# Designing a nanobody against a Tdi1 domain protein

The target is a T6SS immunity protein Tdi1 C-terminal domain-containing protein from Mucilaginibacter.

Target sequence: MDYYLDELIINLNGINAAGLMDTWLWLIKDFKEILMISKLGDLFFIGYDDCIYWLATDMCDLSKVADDKQEFYSFLNDDEKVDNWFMPQLLKELEDACIYLGDHQVYSYKKMPVLGGEYTVNNLKPVDVKIHFEFIGIIGEQIKDLPNGTNVKIKIVD

Starting nanobody, numbered sequentially along the chain: EVQLQASGGGLVQAGGSLRLSCAASGRTEYINVMAWFRQAPGKEREFVTAISKSGGSTSYTDSVKGRFTISRDNAKNTVYLEMNSLKPEDTAVYYCATAPRSYGDGVVREIYAQYWGQGTQVTVSS

Folding the sequences together gives this model.
Amino acid sequence: MDYYLDELIINLNGINAAGLMDTWLWLIKDFKEILMISKLGDLFFIGYDDCIYWLATDMCDLSKVADDKQEFYSFLNDDEKVDNWFMPQLLKELEDACIYLGDHQVYSYKKMPVLGGEYTVNNLKPVDVKIHFEFIGIIGEQIKDLPNGTNVKIKIVD
Amino acid sequence: EVQLQASGGGLVQAGGSLRLSCAASGRTEYINVMAWFRQAPGKEREFVTAISKSGGSTSYTDSVKGRFTISRDNAKNTVYLEMNSLKPEDTAVYYCATAPRSYGDGVVREIYAQYWGQGTQVTVSS
């Protein structure tokens, strides 16, 4: 890791990670330890199988992204994966709009994209990282039963 | 803020070929994934194929693998779908869609798509 990654993730020093994922137990079953938290409030973590998982809080989606830490760090040299995981252009636009993160804050969506929110500066605000994960985990559990690939049909009721 | 215009549909005999286009306009800098879906009469809309921003990552539903090829021209903000060896079961309205991110195995679930084109009809006669 070098200087570029530090622009994409938050500093975990001083964060008490105990209980950080308490509202996510409906989705996360194999959580061993945090690997990193992105400035957009996503979690990358290590499971007990040594695989690296990505919790994308915009859609409350959990997926495996690497078989181990070494593979994951090698993927950070792939601009397409970095763009997909960290959305650095959106981060640059937030900074250009003078919307900055304080200590232990992430950019959190005002309206979650899974609920129709847009990936725009106007739809993002700094939020304490613990509040962010607690709140989104609660919402995610309430909406987890929305039909895959057909959620738009449910939201468009005539 | 993104508008998608799909074109290139038509009527073709089984075994034939078509090329669909999907042109994106508006705030295209946030389009990291472009995808095609299709909806056959009486069926749910289904994922067909997707392509990443660089074009280096593609995915296809099993029923079209080897017959369909997705490609992308980022200078024109346009995706192309080459459809070869067409079958009557490929008959559908084809929709292009965009997503800011890809999750999991590269399949784009309908809920991940943010902007949709109007669709273009493809009809394959026996």

All structures and binding changes described here are computed predictions, not laboratory measurements.

## 1. E29S/S102T

How does E29S/S102T alter the interaction with the target? It leaves predicted binding about the same. In the binder's CDR1, Ser29 removes a negative charge near target Glu93, while in CDR3, Thr102 keeps the backbone hydrogen bond to target Asn84. Any relief from repulsion may be offset by losses elsewhere, including binder Arg27's salt bridge to Glu93. The starting nanobody remains the working design.

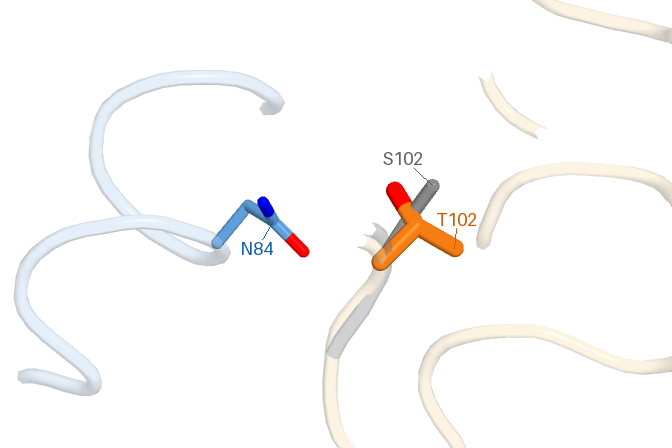
S102T beside target Asn84, with the old side chain gray, the new one orange and the target blue. Each close-up shows one of several predicted models, with close polar atoms joined by dashes; the text counts only contacts that most of the models share.

## 2. E110Q

Would E110Q be a gain or a loss for binding? A predicted gain. In CDR3, Glu110 has no stable contact, whereas Gln110 grazes target Asp61, Lys153 and Ile154. The binder shifts, bringing its Tyr30 against target Met87. Removing a negative charge near Asp61 may help, though such light contacts leave the cause uncertain. E110Q joins the working design.

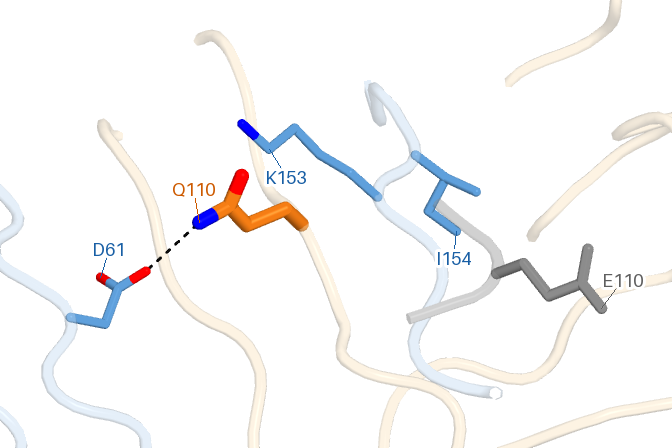
E110Q near target Asp61, Lys153 and Ile154, with the old binder overlaid on the new pose.

## 3. N32R/Y103K/Y112R

If you tried N32R/Y103K/Y112R, what would you anticipate? A steep decline is predicted. Binder Tyr103 lies against target Trp54, Ala56, Asp58, Met59 and Asp61 and hydrogen-bonds to Asp58; lysine reaches only target Asp61 and Ser63. The new arginines at 32 and 112 give up hydrogen bonds to target Asn84 and Asp61, respectively. Losing Tyr103's broad ring is a plausible cause, though the replacements are not tested separately. The mutant is dropped.

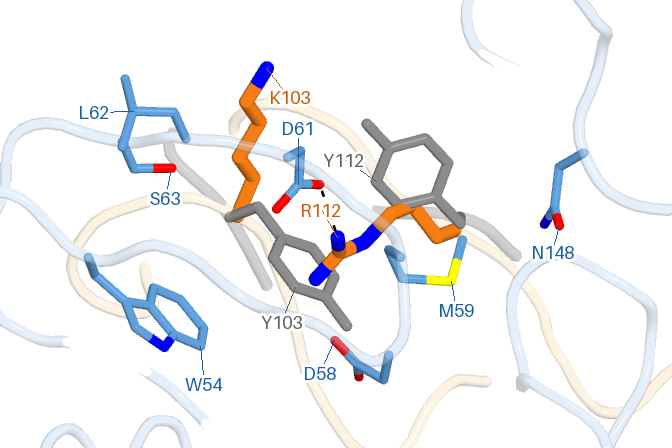
Y103K and Y112R among target residues including Trp54, Asp58, Met59 and Asp61.

## 4. S102Q/Y112T

Is the nanobody a worse binder after S102Q/Y112T than the working design is? No, it is predicted to bind better. In CDR3, Gln102 preserves the backbone bond to target Asn84. Thr112 loses tyrosine's bond to target Asp61 but stays against target Met59 and now meets Tyr119. The smaller side chain may let the binder settle differently, since its Ser52 and Ser54 regain hydrogen bonds to target Glu80. Both replacements carry forward, their separate contributions unknown.

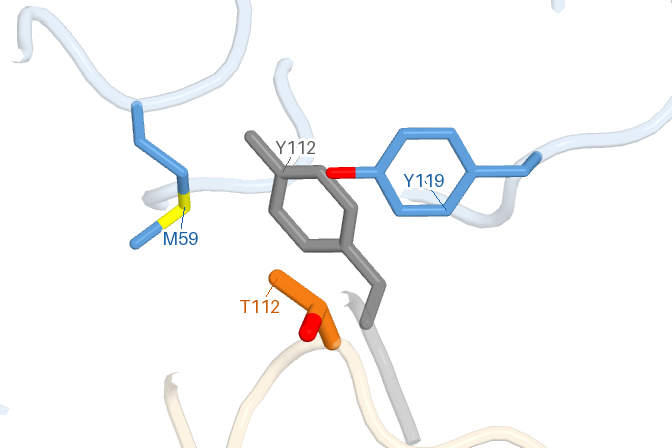
Y112T beside target Met59 and Tyr119, with the old binder overlaid on the new pose.

## 5. G55S

If G55S were adopted, would it be worth keeping? No, predicted binding declines. In CDR2, Gly55 only brushes target Glu80, while serine rests against it and forms a hydrogen bond. However, the pose moves, and binder Lys53 and Ser54 lose their backbone bonds to that same glutamate. Glycine's flexibility may allow a loop shape worth more than the added bond.

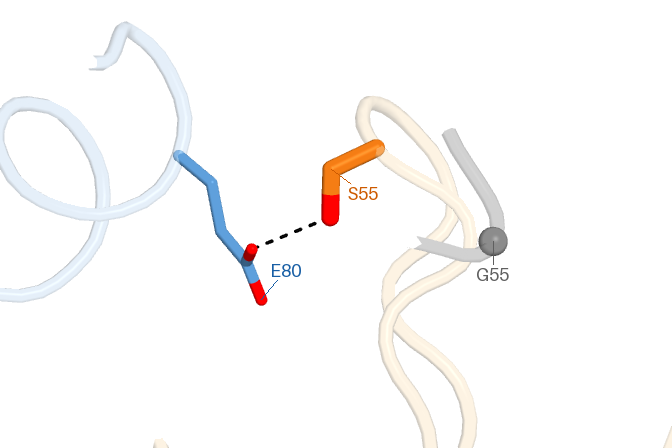
G55S beside target Glu80, with the old binder overlaid on the new pose.

## 6. S52Q/S54A/R101A

Would you keep S52Q/S54A/R101A or drop it? Drop it; predicted binding suffers badly. The mutant cannot be placed reliably, so only the old contacts offer clues. Binder Arg101 forms salt bridges with target Asp42 and Asp58, lies against Trp54 and Met87, and hydrogen-bonds to the backbone of Asn84 and Trp85. Alanine lacks both the charge and the reach. Replacing the serines that hold target Glu80 may add to the damage.

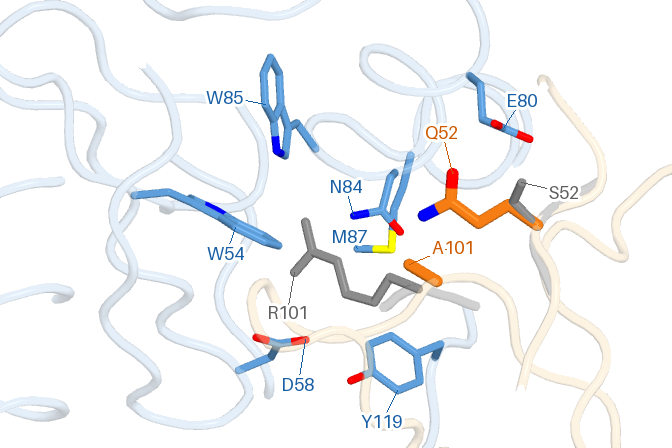
R101A and S52Q overlaid on the earlier pose, near target Trp54, Asp58, Glu80 and Asn84.

## 7. N32S/S52N

How does N32S/S52N alter the interaction? The modelled interaction is essentially unaltered. Binder Asn32 only skims target Asp83, so serine has little to lose there. Binder Asn52 retains a hydrogen bond to target Glu80, suggesting that another small polar side chain can do this job. The working design stays as it is.

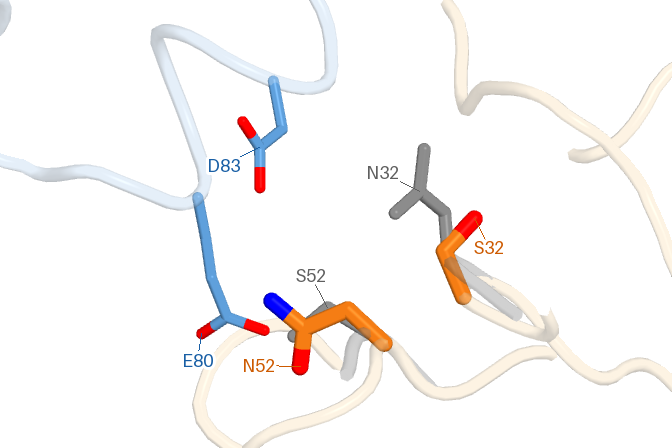
S52N and N32S with target Glu80 and Asp83.

## 8. G55M/R109Y

Would G55M/R109Y be a gain or a loss? A predicted loss. Binder Tyr109 keeps arginine's contact with target Met59, reaches target Lys153 and hydrogen-bonds to Asp61. Yet binder Met55 finds no lasting partner, and its neighbours Ser52, Lys53 and Ser54 lose bonds to target Glu80. As with G55S, replacing the glycine may disturb CDR2. Neither replacement is kept.

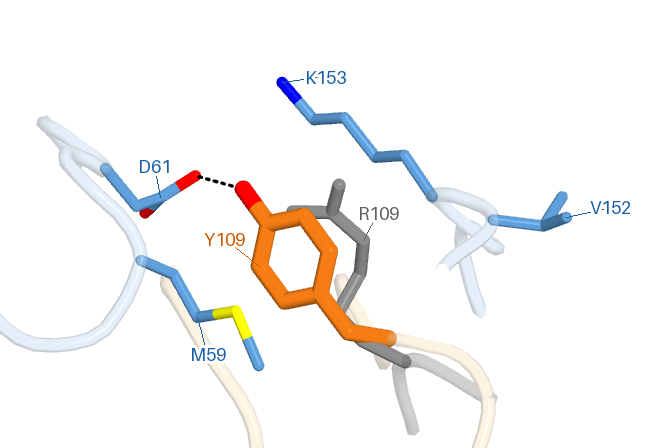
R109Y with target Met59, Asp61, Val152 and Lys153.

## 9. P100S/G104I

What outcome would you anticipate from P100S/G104I? A large decline in predicted binding. Binder Ser100 meets target Tyr119 as proline does, while Ile104 loses glycine's faint contact with target Asp61 and Ser63. Between them, binder Tyr103 loses its packing against target Asp58 and its hydrogen bond to Tyr119. Proline restricts a backbone and glycine permits unusual turns, so the original pair may shape CDR3. Both stay in the working design.

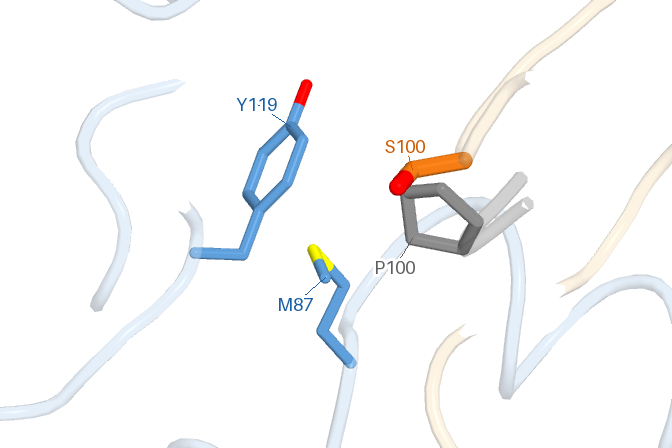
P100S with target Met87 and Tyr119.

## 10. A113V

Does the nanobody bind worse after A113V than the working design does? No, it is expected to bind about the same. Neither alanine nor valine at this CDR3 position makes lasting contact with the target, so the extra hydrophobic bulk apparently has nothing to engage. Binder Ala113 stays.

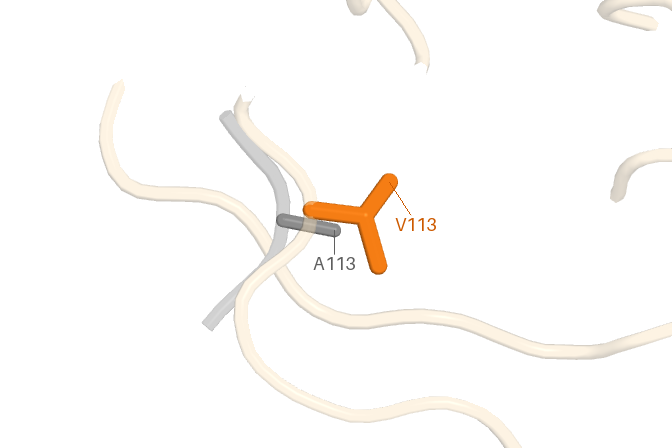
A113V, with no target residue near enough to draw.

## 11. Y30L/S52I/R101Y

Would Y30L/S52I/R101Y be worth keeping? No, predicted binding falls sharply, and no dependable arrangement of the complex emerges. In the working design, Tyr30 touches target Gln89 and Ser52 hydrogen-bonds to target Glu80, which an isoleucine side chain cannot do. Tyrosine at 101 cannot form arginine's salt bridges, a likely cost, though all three replacements could contribute.

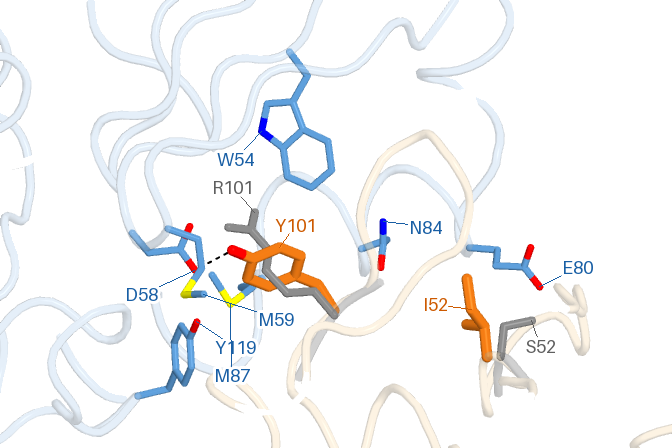
R101Y and S52I with target residues including Trp54, Asp58, Glu80 and Asn84.

## 12. I111V/Q114L

Would you keep or drop I111V/Q114L? Drop it; computed binding suffers greatly. Binder Ile111 nestles against target Met59, Leu115 and Gly116. In the shifted mutant, Val111 instead meets target Ile154 and forms a backbone hydrogen bond with Val152. Binder position 114 trades a glancing contact with target Tyr119 for one with Thr150, and CDR2 loses bonds to target Glu80. Leaving the hydrophobic patch may explain the loss, but neither replacement is isolated.

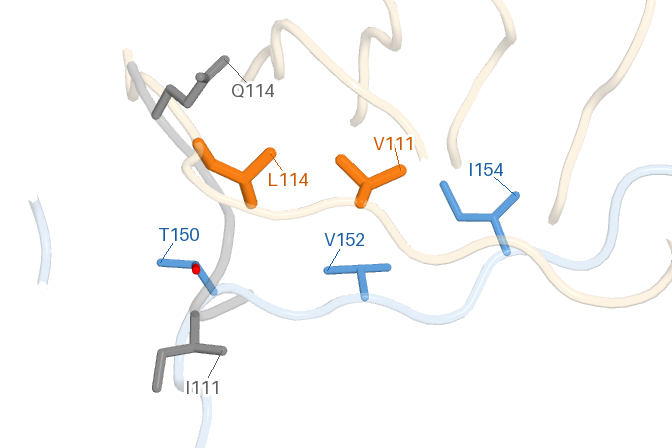
I111V/Q114L near target Thr150, Val152 and Ile154, with the old binder overlaid on the new pose.

## 13. P100L/R101H/I111G

How does P100L/R101H/I111G alter the interaction? The predicted interaction is greatly diminished. Binder His101 still touches target Trp54 and Met87 and hydrogen-bonds to Asp58, but the salt bridges are gone. Binder Gly111 surrenders isoleucine's packing, and Tyr103 loses contacts too. Leu100's added contact with target Met87 apparently cannot compensate, and the mutant is set aside.

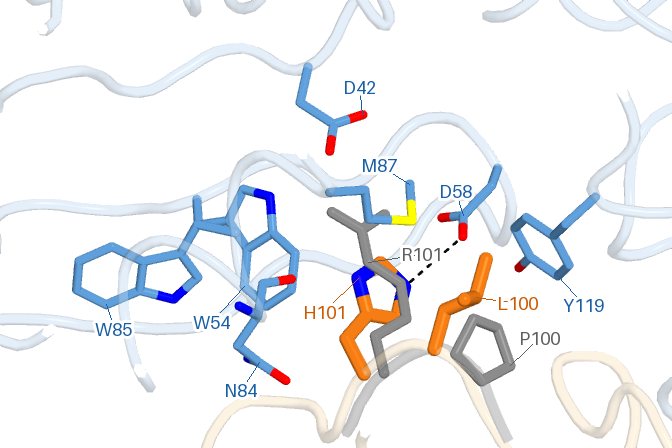
R101H and P100L with target residues including Asp42, Trp54, Asp58, Met87 and Tyr119.

## 14. S57N/R101Y

Is S57N/R101Y a gain or a loss? A large predicted loss, with no trustworthy pose to inspect. Binder Ser57 has only marginal contact with target Glu80, whereas Arg101 pairs with target Asp42 and Asp58. Every mutant lacking this arginine fares far worse, which points to its importance even though it is never replaced alone. The working design is unchanged.

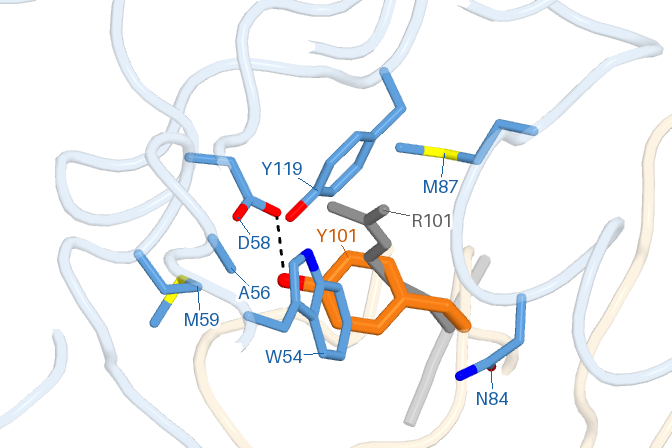
R101Y with target residues including Trp54, Asp58, Asn84 and Met87.

## 15. Y30K/S52R/Q110E

If you tried Y30K/S52R/Q110E, what would you anticipate? An improvement is predicted. Binder Arg52 gives up serine's hydrogen bond to target Glu80 but still lies against it, and reaches target Asn84 to bond there. Hydrogen bonding to Glu80 passes from binder Lys53 and Ser54 to Gly56 and Ser57. Binder Lys30 loses tyrosine's contact with target Gln89 and only grazes Glu93.

Q110E reverses an earlier replacement, with neither residue holding a steady contact in this setting. The rearranged CDR2 plausibly explains the gain, but the three replacements are tested, and kept, together.

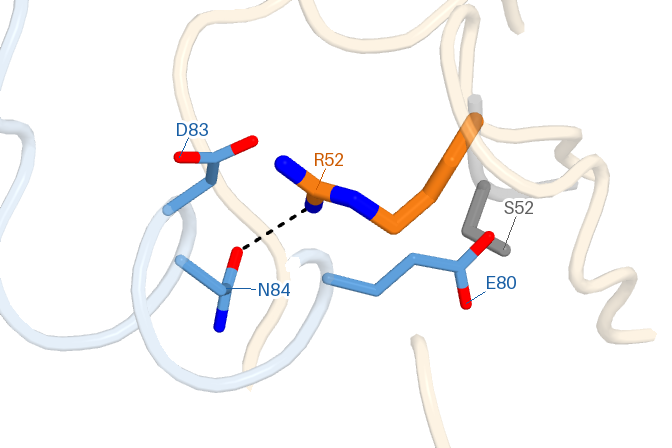
S52R with target Glu80, Asp83 and Asn84.

## What this target wants from a binder

The best design carries Y30K/S52R/S102Q/Y112T. It is predicted to bind far better than the starting nanobody, with a confidently modelled interface.

Final sequence: EVQLQASGGGLVQAGGSLRLSCAASGRTEKINVMAWFRQAPGKEREFVTAIRKSGGSTSYTDSVKGRFTISRDNAKNTVYLEMNSLKPEDTAVYYCATAPRQYGDGVVREITAQYWGQGTQVTVSS

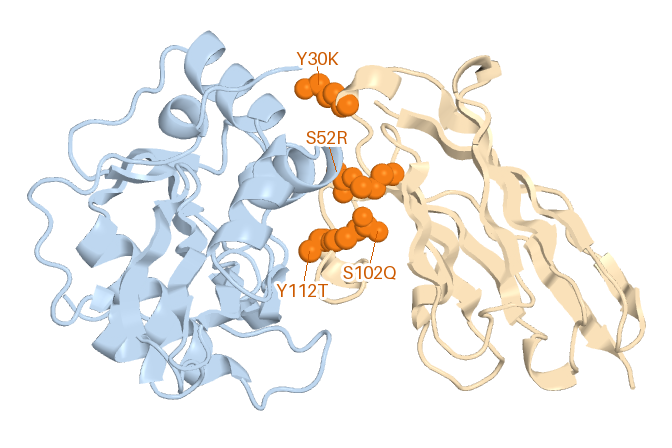
The final complex, with the target pale blue, the binder pale orange and side chains that differ from the start as orange spheres.

The predictions favor an interface centred on CDR3. At binder position 101 they favor arginine, whose long, charged side chain reaches target Asp42 and Asp58 while lying against Trp54 and Met87. At 103 they favor tyrosine, with a ring for broad packing and a hydroxyl for hydrogen bonding. Binder Ile111 and the compact Thr112 cover the surface around target Met59. Position 102 bonds through its backbone and accommodates serine, threonine or glutamine.

In CDR2, the predictions favor hydrogen-bond donors around target Glu80 and a polar side chain at binder position 52, with arginine in the best combination. They argue against replacing binder Gly55 and, less directly, Pro100 and Gly104, which probably shape the loops. Above all, they disfavor combinations that remove binder Arg101, Tyr103 or Ile111, even when new contacts form elsewhere.